An arginine on a helix of the transcription factor Spi-C, from Percomorphaceae, stood out in this basic site: both chains of the starting antibody Fv converged on it.

Target: GRRLRLFHFLFEMLQDPSMAHCLSWAPAPPGVFSFSSRNKDQVAALWGQRKGNKRPMTYQKMSRALRNYARSGHIFKVKKKLTYQFSRDTLTSLQKGHG

Starting design: VH: EVQLVQSGAEVKKPGASVKVSCKASGYTLTDDVIHWVRQAPGQGLEWIGYIDPFTRSTTYRRKFQGRVTMTADTSTSTVYMELSSLRSEDTAVYYCARVVDDSGDEEKVYWGQGTLVTVSS VL: DVQVTQSPSSLSASVGDRVTITCRSSQSLLYSDGDNFLSWYLHKPGKAPQLLIYEASKRASGVPDRFSGSGSGTDFTLTISSLQPEDFATYYCQQSLTQTQTFGQGTKVEIK

Predicted starting complex, target first:
Amino acid sequence: GRRLRLFHFLFEMLQDPSMAHCLSWAPAPPGVFSFSSRNKDQVAALWGQRKGNKRPMTYQKMSRALRNYARSGHIFKVKKKLTYQFSRDTLTSLQKGHG
Amino acid sequence: EVQLVQSGAEVKKPGASVKVSCKASGYTLTDDVIHWVRQAPGQGLEWIGYIDPFTRSTTYRRKFQGRVTMTADTSTSTVYMELSSLRSEDTAVYYCARVVDDSGDEEKVYWGQGTLVTVSS
Amino acid sequence: DVQVTQSPSSLSASVGDRVTITCRSSQSLLYSDGDNFLSWYLHKPGKAPQLLIYEASKRASGVPDRFSGSGSGTDFTLTISSLQPEDFATYYCQQSLTQTQTFGQGTKVEIK
């Protein structure tokens, strides 16, 4: 089976209204999203569970994976607390997969 | 088992182009980024660039910009690196590498076996 | 581009020796979460490079514990506590903070 990637998982969560208390899109510019400071570890825990981890994933570990996307250009850190942005190419590819 | 198998050695004349392939097995090609690194005789490792087979996005080191093109063919699970306008200093062993670093856990790198490209008149 | 520079360029050592290699970066590789975007690789002629250390100090899977990494910001060290015959190779540091990645020039470790 296909390995689920973190940026796919985050996009799925951002499309799910029931997850709005954990992370949400910013109004502008396109692809900008933020984690809730209160609920960010819940997102990480769900990611760890999706990967099949036996121990809970933490936001700190998940955020290290997020910063590694700067190397591949998938997601960039924005100058605002807990805020990131999908690259245009990544967002476009994810939106095609949902179309 | 994850494997990256590269095409065989090539001998080219200056000014020609070379296209090196890297066939992935044991995982789905679009799951991870593929980097290209080379080593010329008597020289160190040199990063060339990467391709993300999912988005088809590429990033190249500035010195290779305009001479290198990386592509992916998901139907054959293969990435390619093409280097044009070859010079003698492009003689090197070229490696592809799969980098897995977006899980939050251990970082892993899987390498191809290398492809010797010789540029001589 | 971020430059990384290794020292020494080469060294001679005997089996059992402690070996120390340093890497200096032209800018800080420290990310806000406390981790550094610095890796160490081992490379032998005719073989693919091998990841030894990532995030400055984390040992990659299968790498013997005689290999350790330390340092933060701009200054990093790879230490081999007791050199073994299979450790004679060229070692590279690599920065991966930016999309454009950079290897150091290498340190060749030779038998004395």

All structures and binding effects here came from computation, not experiment. Binder residues are marked HC (heavy chain) or LC (light chain), unmarked residues are the target's, and numbering is sequential along each chain.

## Candidate 1

HC Asp52→Leu replaced a partner of Arg5 and His74, and HC Ser57→Asn a hydrogen-bond partner of Asp89. The pair greatly impaired predicted binding. No reliable pose emerged, possibly because leucine could not form the salt bridge to Arg5.

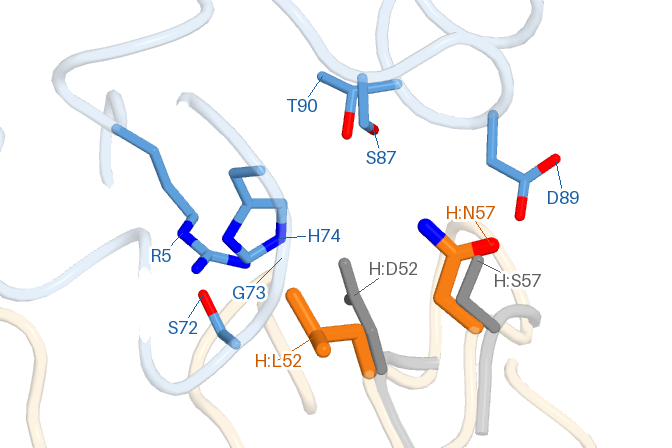
HC Asp52→Leu and HC Ser57→Asn overlaid on the earlier pose near Arg5, His74 and Asp89, with old side chains gray, new ones orange and target residues blue. These views use one predicted model apiece and draw its polar contacts as dashes; the text counts only contacts that most of the models share.

## Candidate 2

HC Asp102→Gly removed an acid contacting Arg3, Arg5 and Tyr69, while HC Ser103→Tyr enlarged a residue whose backbone bonded to Trp47 and Lys51. The binder ended up binding far worse in the model. Its placement was uncertain, but losing the salt bridges to both arginines plausibly contributed.

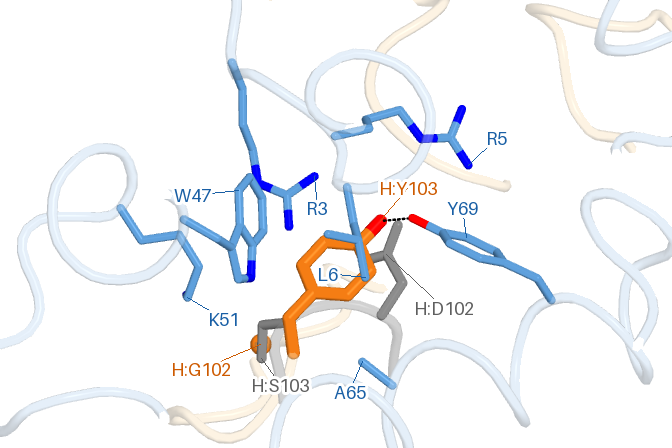
HC Asp102→Gly and HC Ser103→Tyr with Arg3, Arg5, Trp47 and Lys51.

## Candidate 3

HC Asp105→Ile removed a salt bridge to Lys51, and LC Ser96→Met replaced a hydrogen-bond partner of Arg71. Compared with the working design, predicted affinity fell. Contacts were unresolved, though hydrophobic side chains probably suited these charged partners poorly.

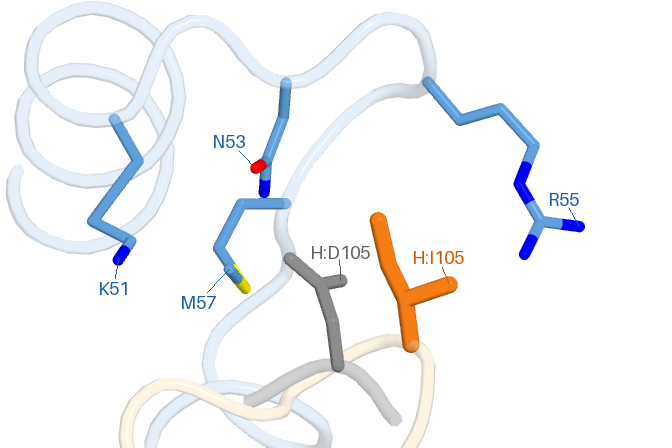
HC Asp105→Ile near Lys51.

## Candidate 4

HC Asp102→Trp replaced the acid bridging Arg3 and Arg5, and LC Phe37→Tyr added a hydroxyl to the ring against Arg67. Together they severely weakened predicted binding and left no dependable pose. As with glycine, the missing charge was a likely cause.

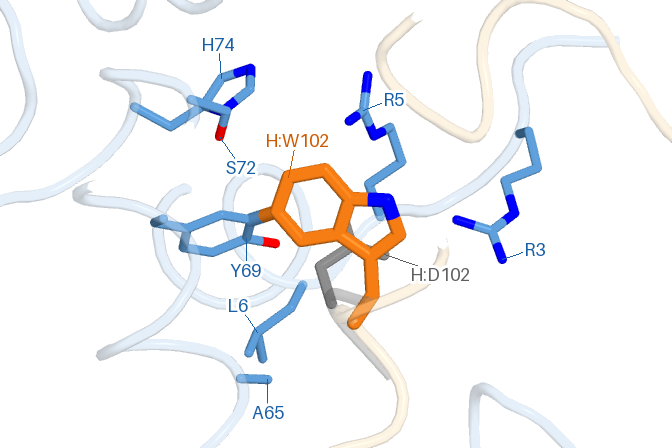
HC Asp102→Trp among Arg3, Arg5 and Tyr69.

## Candidate 5

HC Arg98→Ser removed a positive charge near Arg3, and LC Glu55→Asp shortened the acid paired with Arg67. Modelled binding ended up far worse, with no settled pose. Lost reach or loop support may have outweighed any relief from repulsion.

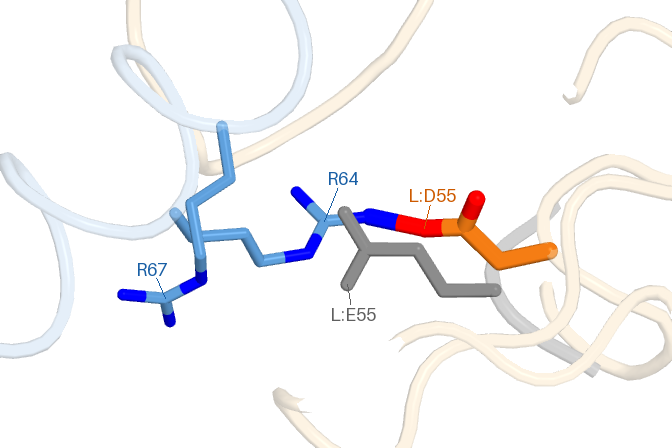
LC Glu55→Asp beside Arg64 and Arg67.

## Candidate 6

HC Ser57→Lys changed the hydrogen-bond partner of Asp89, and HC Val99→Phe enlarged a residue grazing Arg71. Against the working design, predicted affinity hardly changed. The lysine lay against Asp89 and the phenylalanine against Arg71, but the pose shifted and HC Phe54 left Ser93 and Leu94. Gains and losses apparently cancelled, and neither edit was kept.

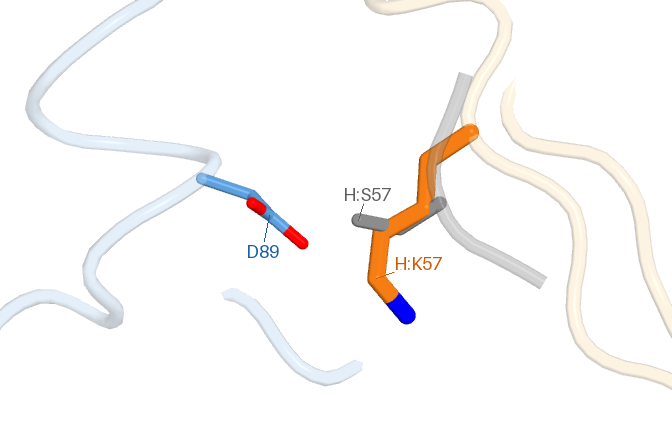
HC Ser57→Lys beside Asp89.

## Candidate 7

HC Val100→Tyr enlarged a residue brushing Arg3, and HC Asp105→Gln neutralized the partner of Lys51. These edits sharply impaired predicted binding. Without a trustworthy pose, crowding and the lost salt bridge both remained possible causes.

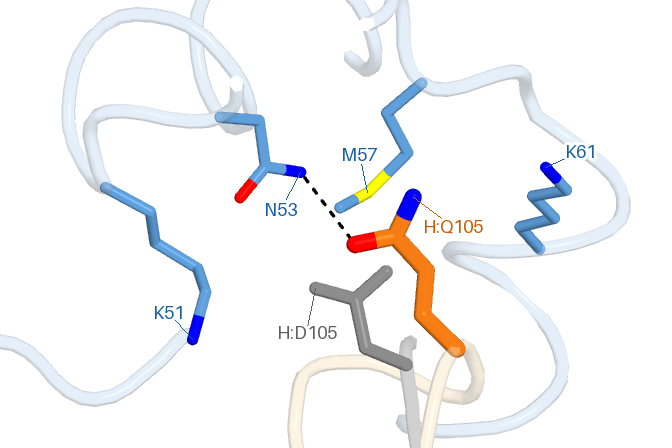
HC Asp105→Gln near Lys51 and Lys61.

## Candidate 8

HC Gly104→Glu added a side chain where glycine skimmed Met57, Lys61 and Ala65, and LC Gln99→Trp replaced a contact with Arg71. The binder ended up far weaker in the prediction and could not be placed reliably. Despite the basic surroundings, the loop may have needed glycine's compactness more than another acid.

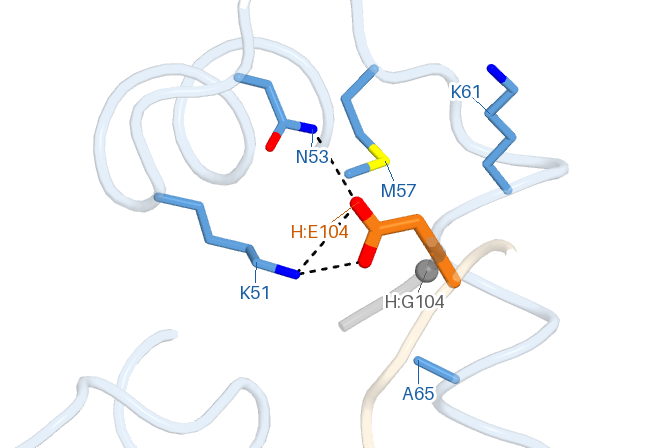
HC Gly104→Glu near Met57, Lys61 and Ala65.

## Candidate 9

HC Phe54→Asp removed a ring nestled against Phe7, His8, Ser93 and Leu94, and LC Gln99→Arg altered a neighbor of Arg71. Relative to the working design, computed affinity dropped steeply. The pose was doubtful, but an acid in a largely hydrophobic patch and an arginine beside another both seemed unfavorable.

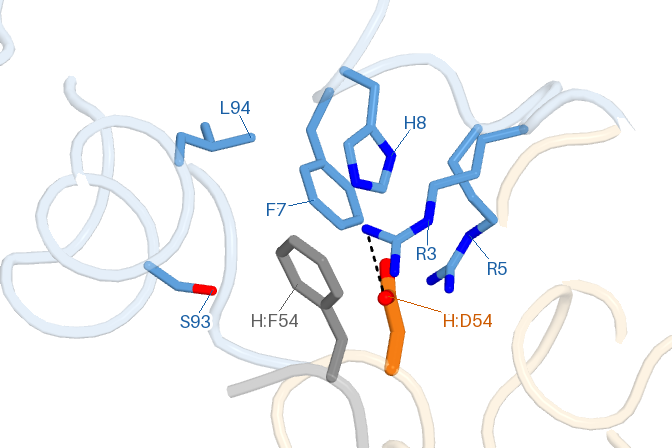
HC Phe54→Asp with Phe7, His8, Ser93 and Leu94.

## Candidate 10

HC Ser103→Gly changed the residue bonded to Trp47 and Lys51, and HC Gly104→Lys its neighbor near Lys61. The pair greatly reduced predicted binding, leaving contacts undefined. Adding bulk and positive charge among target lysines probably disturbed the loop.

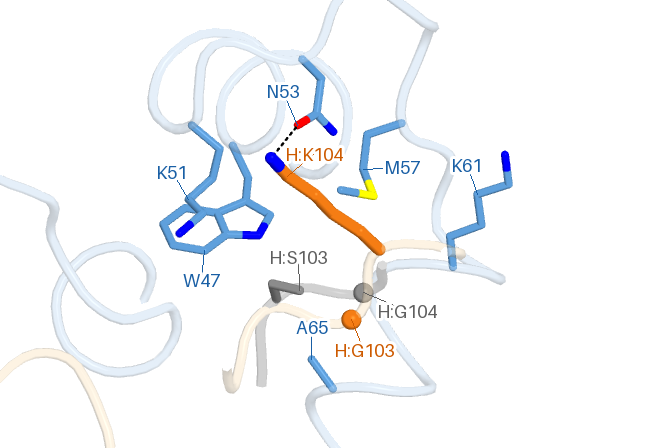
HC Ser103→Gly and HC Gly104→Lys near Trp47, Lys51 and Lys61.

## Candidate 11

HC Ser57→Lys again changed the partner of Asp89, and HC Asp101→Tyr replaced an acid touching Asn68 and paired with Arg71. The binder ended up binding better in the model, and both edits entered the working design.

The tyrosine lay across Asn68, Arg71 and Ser72, while the lysine only grazed Asp89. HC Ser103 lost its bonds, but HC Gly104 bonded to Arg64 and HC Asp105 to Lys61. Aromatic packing may have repaid the lost salt bridge, although neither edit was tested alone.

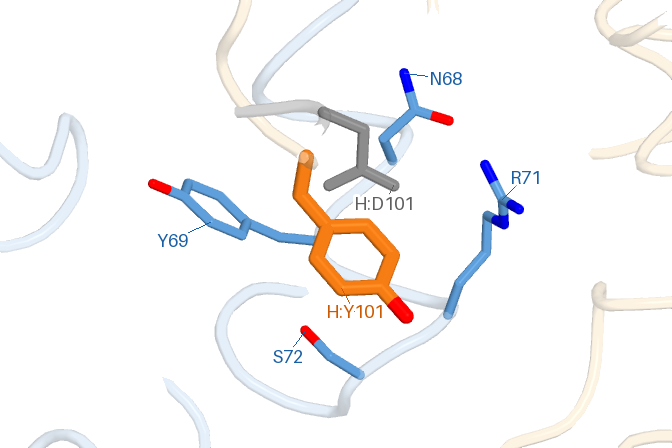
HC Asp101→Tyr with Asn68, Arg71 and Ser72.

## Candidate 12

HC Val33→Phe enlarged a contact with Ser72, and LC Phe37→Lys replaced a ring now against Asn68 and Arg71. Compared with the working design, the binder showed a large predicted loss of affinity. No clear pose remained, perhaps owing to crowding at Ser72 or repulsion from Arg71.

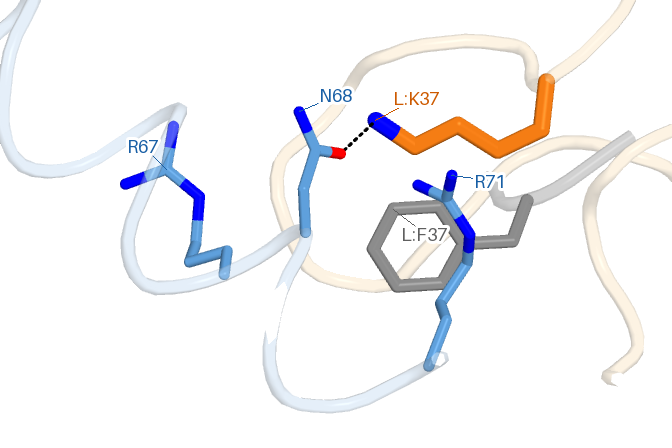
LC Phe37→Lys near Arg67, Asn68 and Arg71.

## Candidate 13

LC Gly34→Lys changed a residue without lasting target contact, and LC Leu97→Tyr one that brushed Ala70. The pair improved predicted binding and was carried forward. The lysine rested on Arg67 in place of LC Asp33, while the tyrosine found no stable partner. These contacts did not readily explain the gain.

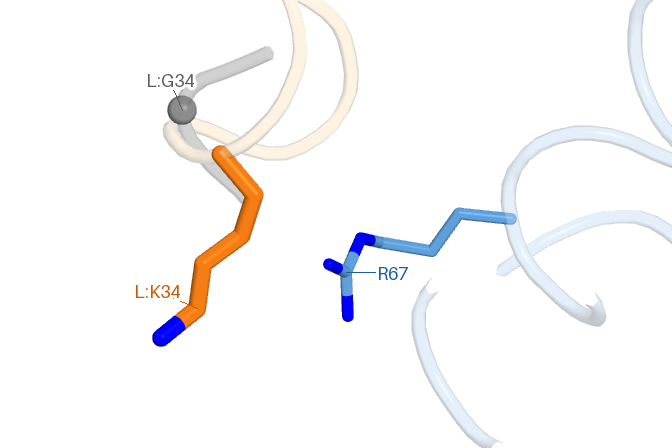
LC Gly34→Lys beside Arg67.

## Candidate 14

HC Asp32→Gly removed a salt bridge to Arg3, and HC Gly104→Arg replaced the residue whose backbone bonded to Arg64. Predicted binding ended up far worse, with no convincing pose. The lost acid may have mattered, as may putting any side chain at HC position 104.

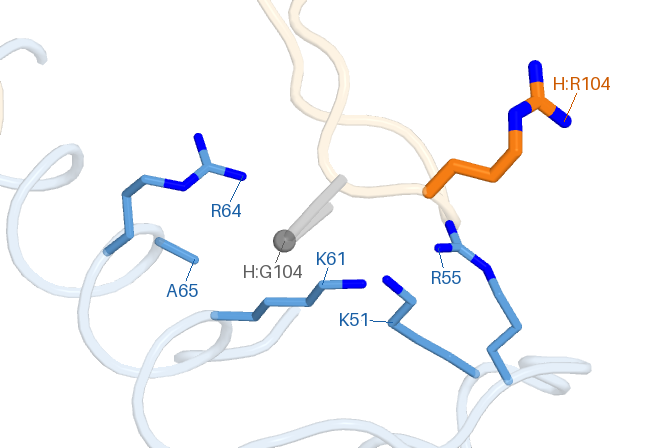
HC Gly104→Arg overlaid on the earlier pose near Lys61 and Arg64.

## Candidate 15

HC Ser103→Asp changed a residue now just reaching Lys51, and LC Phe37→Asn removed the ring against Asn68 and Arg71. Predicted affinity roughly matched that of the working design, which was retained. The aspartate engaged Trp47, Lys51 and Met57, and the asparagine Arg64 and Arg71. Hydrogen bonds lost elsewhere, to Tyr69 and Asn68, possibly offset these contacts.

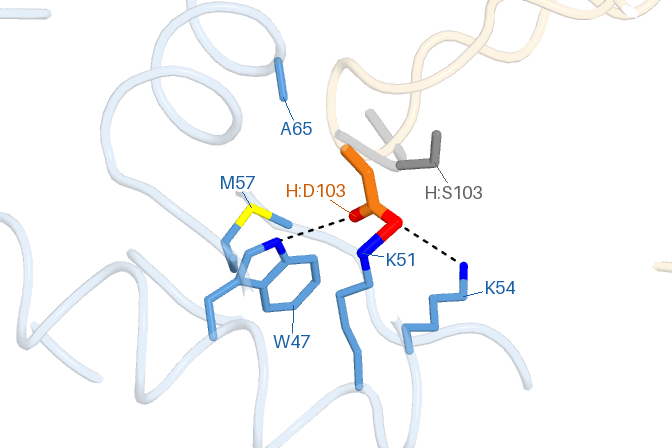
HC Ser103→Asp with Trp47, Lys51 and Met57.

## Candidate 16

HC Lys57→Ser reverted a residue skimming Asp89, and LC Tyr31→Asp removed a ring contacting Arg67, Ala70 and Lys77. Together they badly impaired predicted binding and left the pose uncertain. Since the starting design had accommodated that serine, losing the ring was the likelier cause.

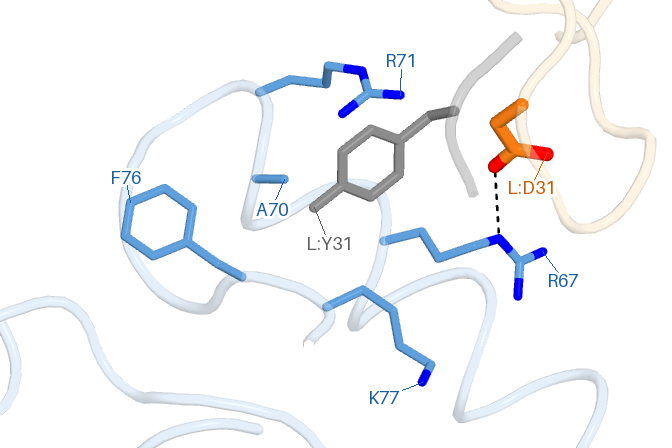
LC Tyr31→Asp near Arg67, Ala70 and Lys77.

## Candidate 17

HC Val99→Pro altered a residue with no persistent target contact, and HC Ser103→Thr one lightly touching Lys51. Modelled binding ended up better, and both edits were kept. The threonine's backbone bonded to Lys51, while the proline gained no contact. These more constrained residues may have steadied the loop.

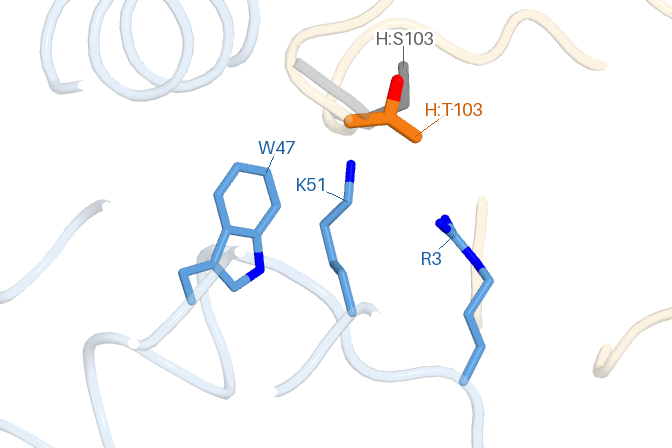
HC Ser103→Thr near Trp47 and Lys51.

## Candidate 18

HC Asp31→Tyr replaced a partner of Arg3 and Arg5, and LC Ser32→Ile a contact with Lys77. Against the working design, predicted affinity was about unchanged, and neither edit was adopted. The tyrosine rested on Arg5 and the isoleucine on Lys77, so packing perhaps compensated for the lost salt bridge to Arg3.

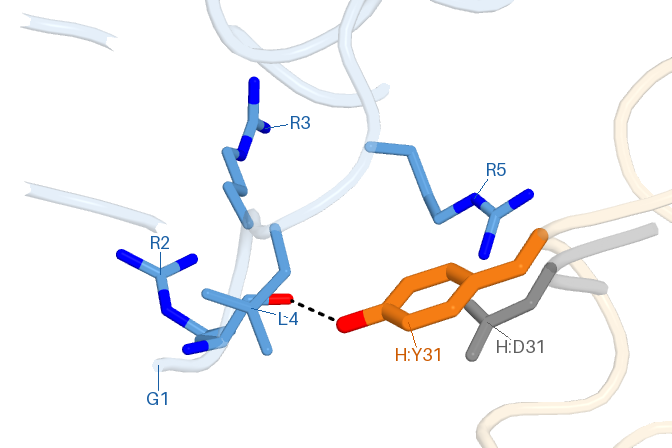
HC Asp31→Tyr beside Arg3 and Arg5.

## Final design and target preferences

The best design, candidate 17, was predicted to bind far better than the start, with a confidently modelled interface. It carried HC Ser57→Lys, HC Val99→Pro, HC Asp101→Tyr, HC Ser103→Thr, LC Gly34→Lys and LC Leu97→Tyr.

Final sequence: VH: EVQLVQSGAEVKKPGASVKVSCKASGYTLTDDVIHWVRQAPGQGLEWIGYIDPFTRKTTYRRKFQGRVTMTADTSTSTVYMELSSLRSEDTAVYYCARPVYDTGDEEKVYWGQGTLVTVSS VL: DVQVTQSPSSLSASVGDRVTITCRSSQSLLYSDKDNFLSWYLHKPGKAPQLLIYEASKRASGVPDRFSGSGSGTDFTLTISSLQPEDFATYYCQQSYTQTQTFGQGTKVEIK

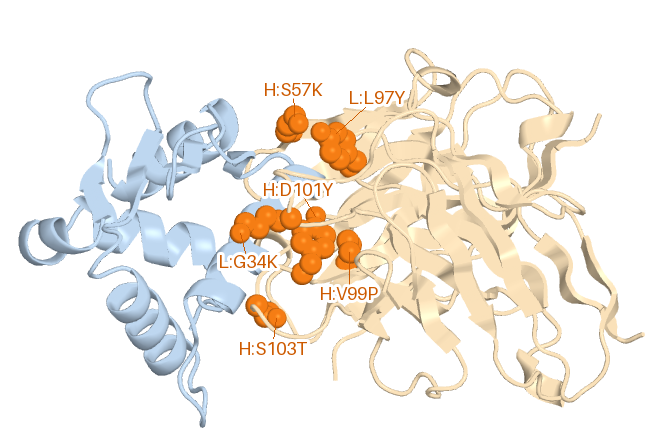
The final complex, with the target pale blue, the binder pale orange and changed side chains as orange spheres.

The predictions favored acids facing the target's basic residues: HC Asp102 at Arg3 and Arg5, HC Asp32 at Arg3, HC Asp105 at Lys51, HC Asp52 at His74 and LC Glu55 at Arg64. They also favored aromatic packing, with HC Phe54 against Phe7 and Leu94, HC Tyr101 and LC Phe37 against Asn68 and Arg71, and LC Tyr31 against Arg67 and Lys77.

Because edits came in pairs, individual preferences remained inferences. Overall, the predictions favored keeping glycine at HC position 104 and a small polar residue at HC position 103, and avoiding the loss of those acids or charged replacements for the rings.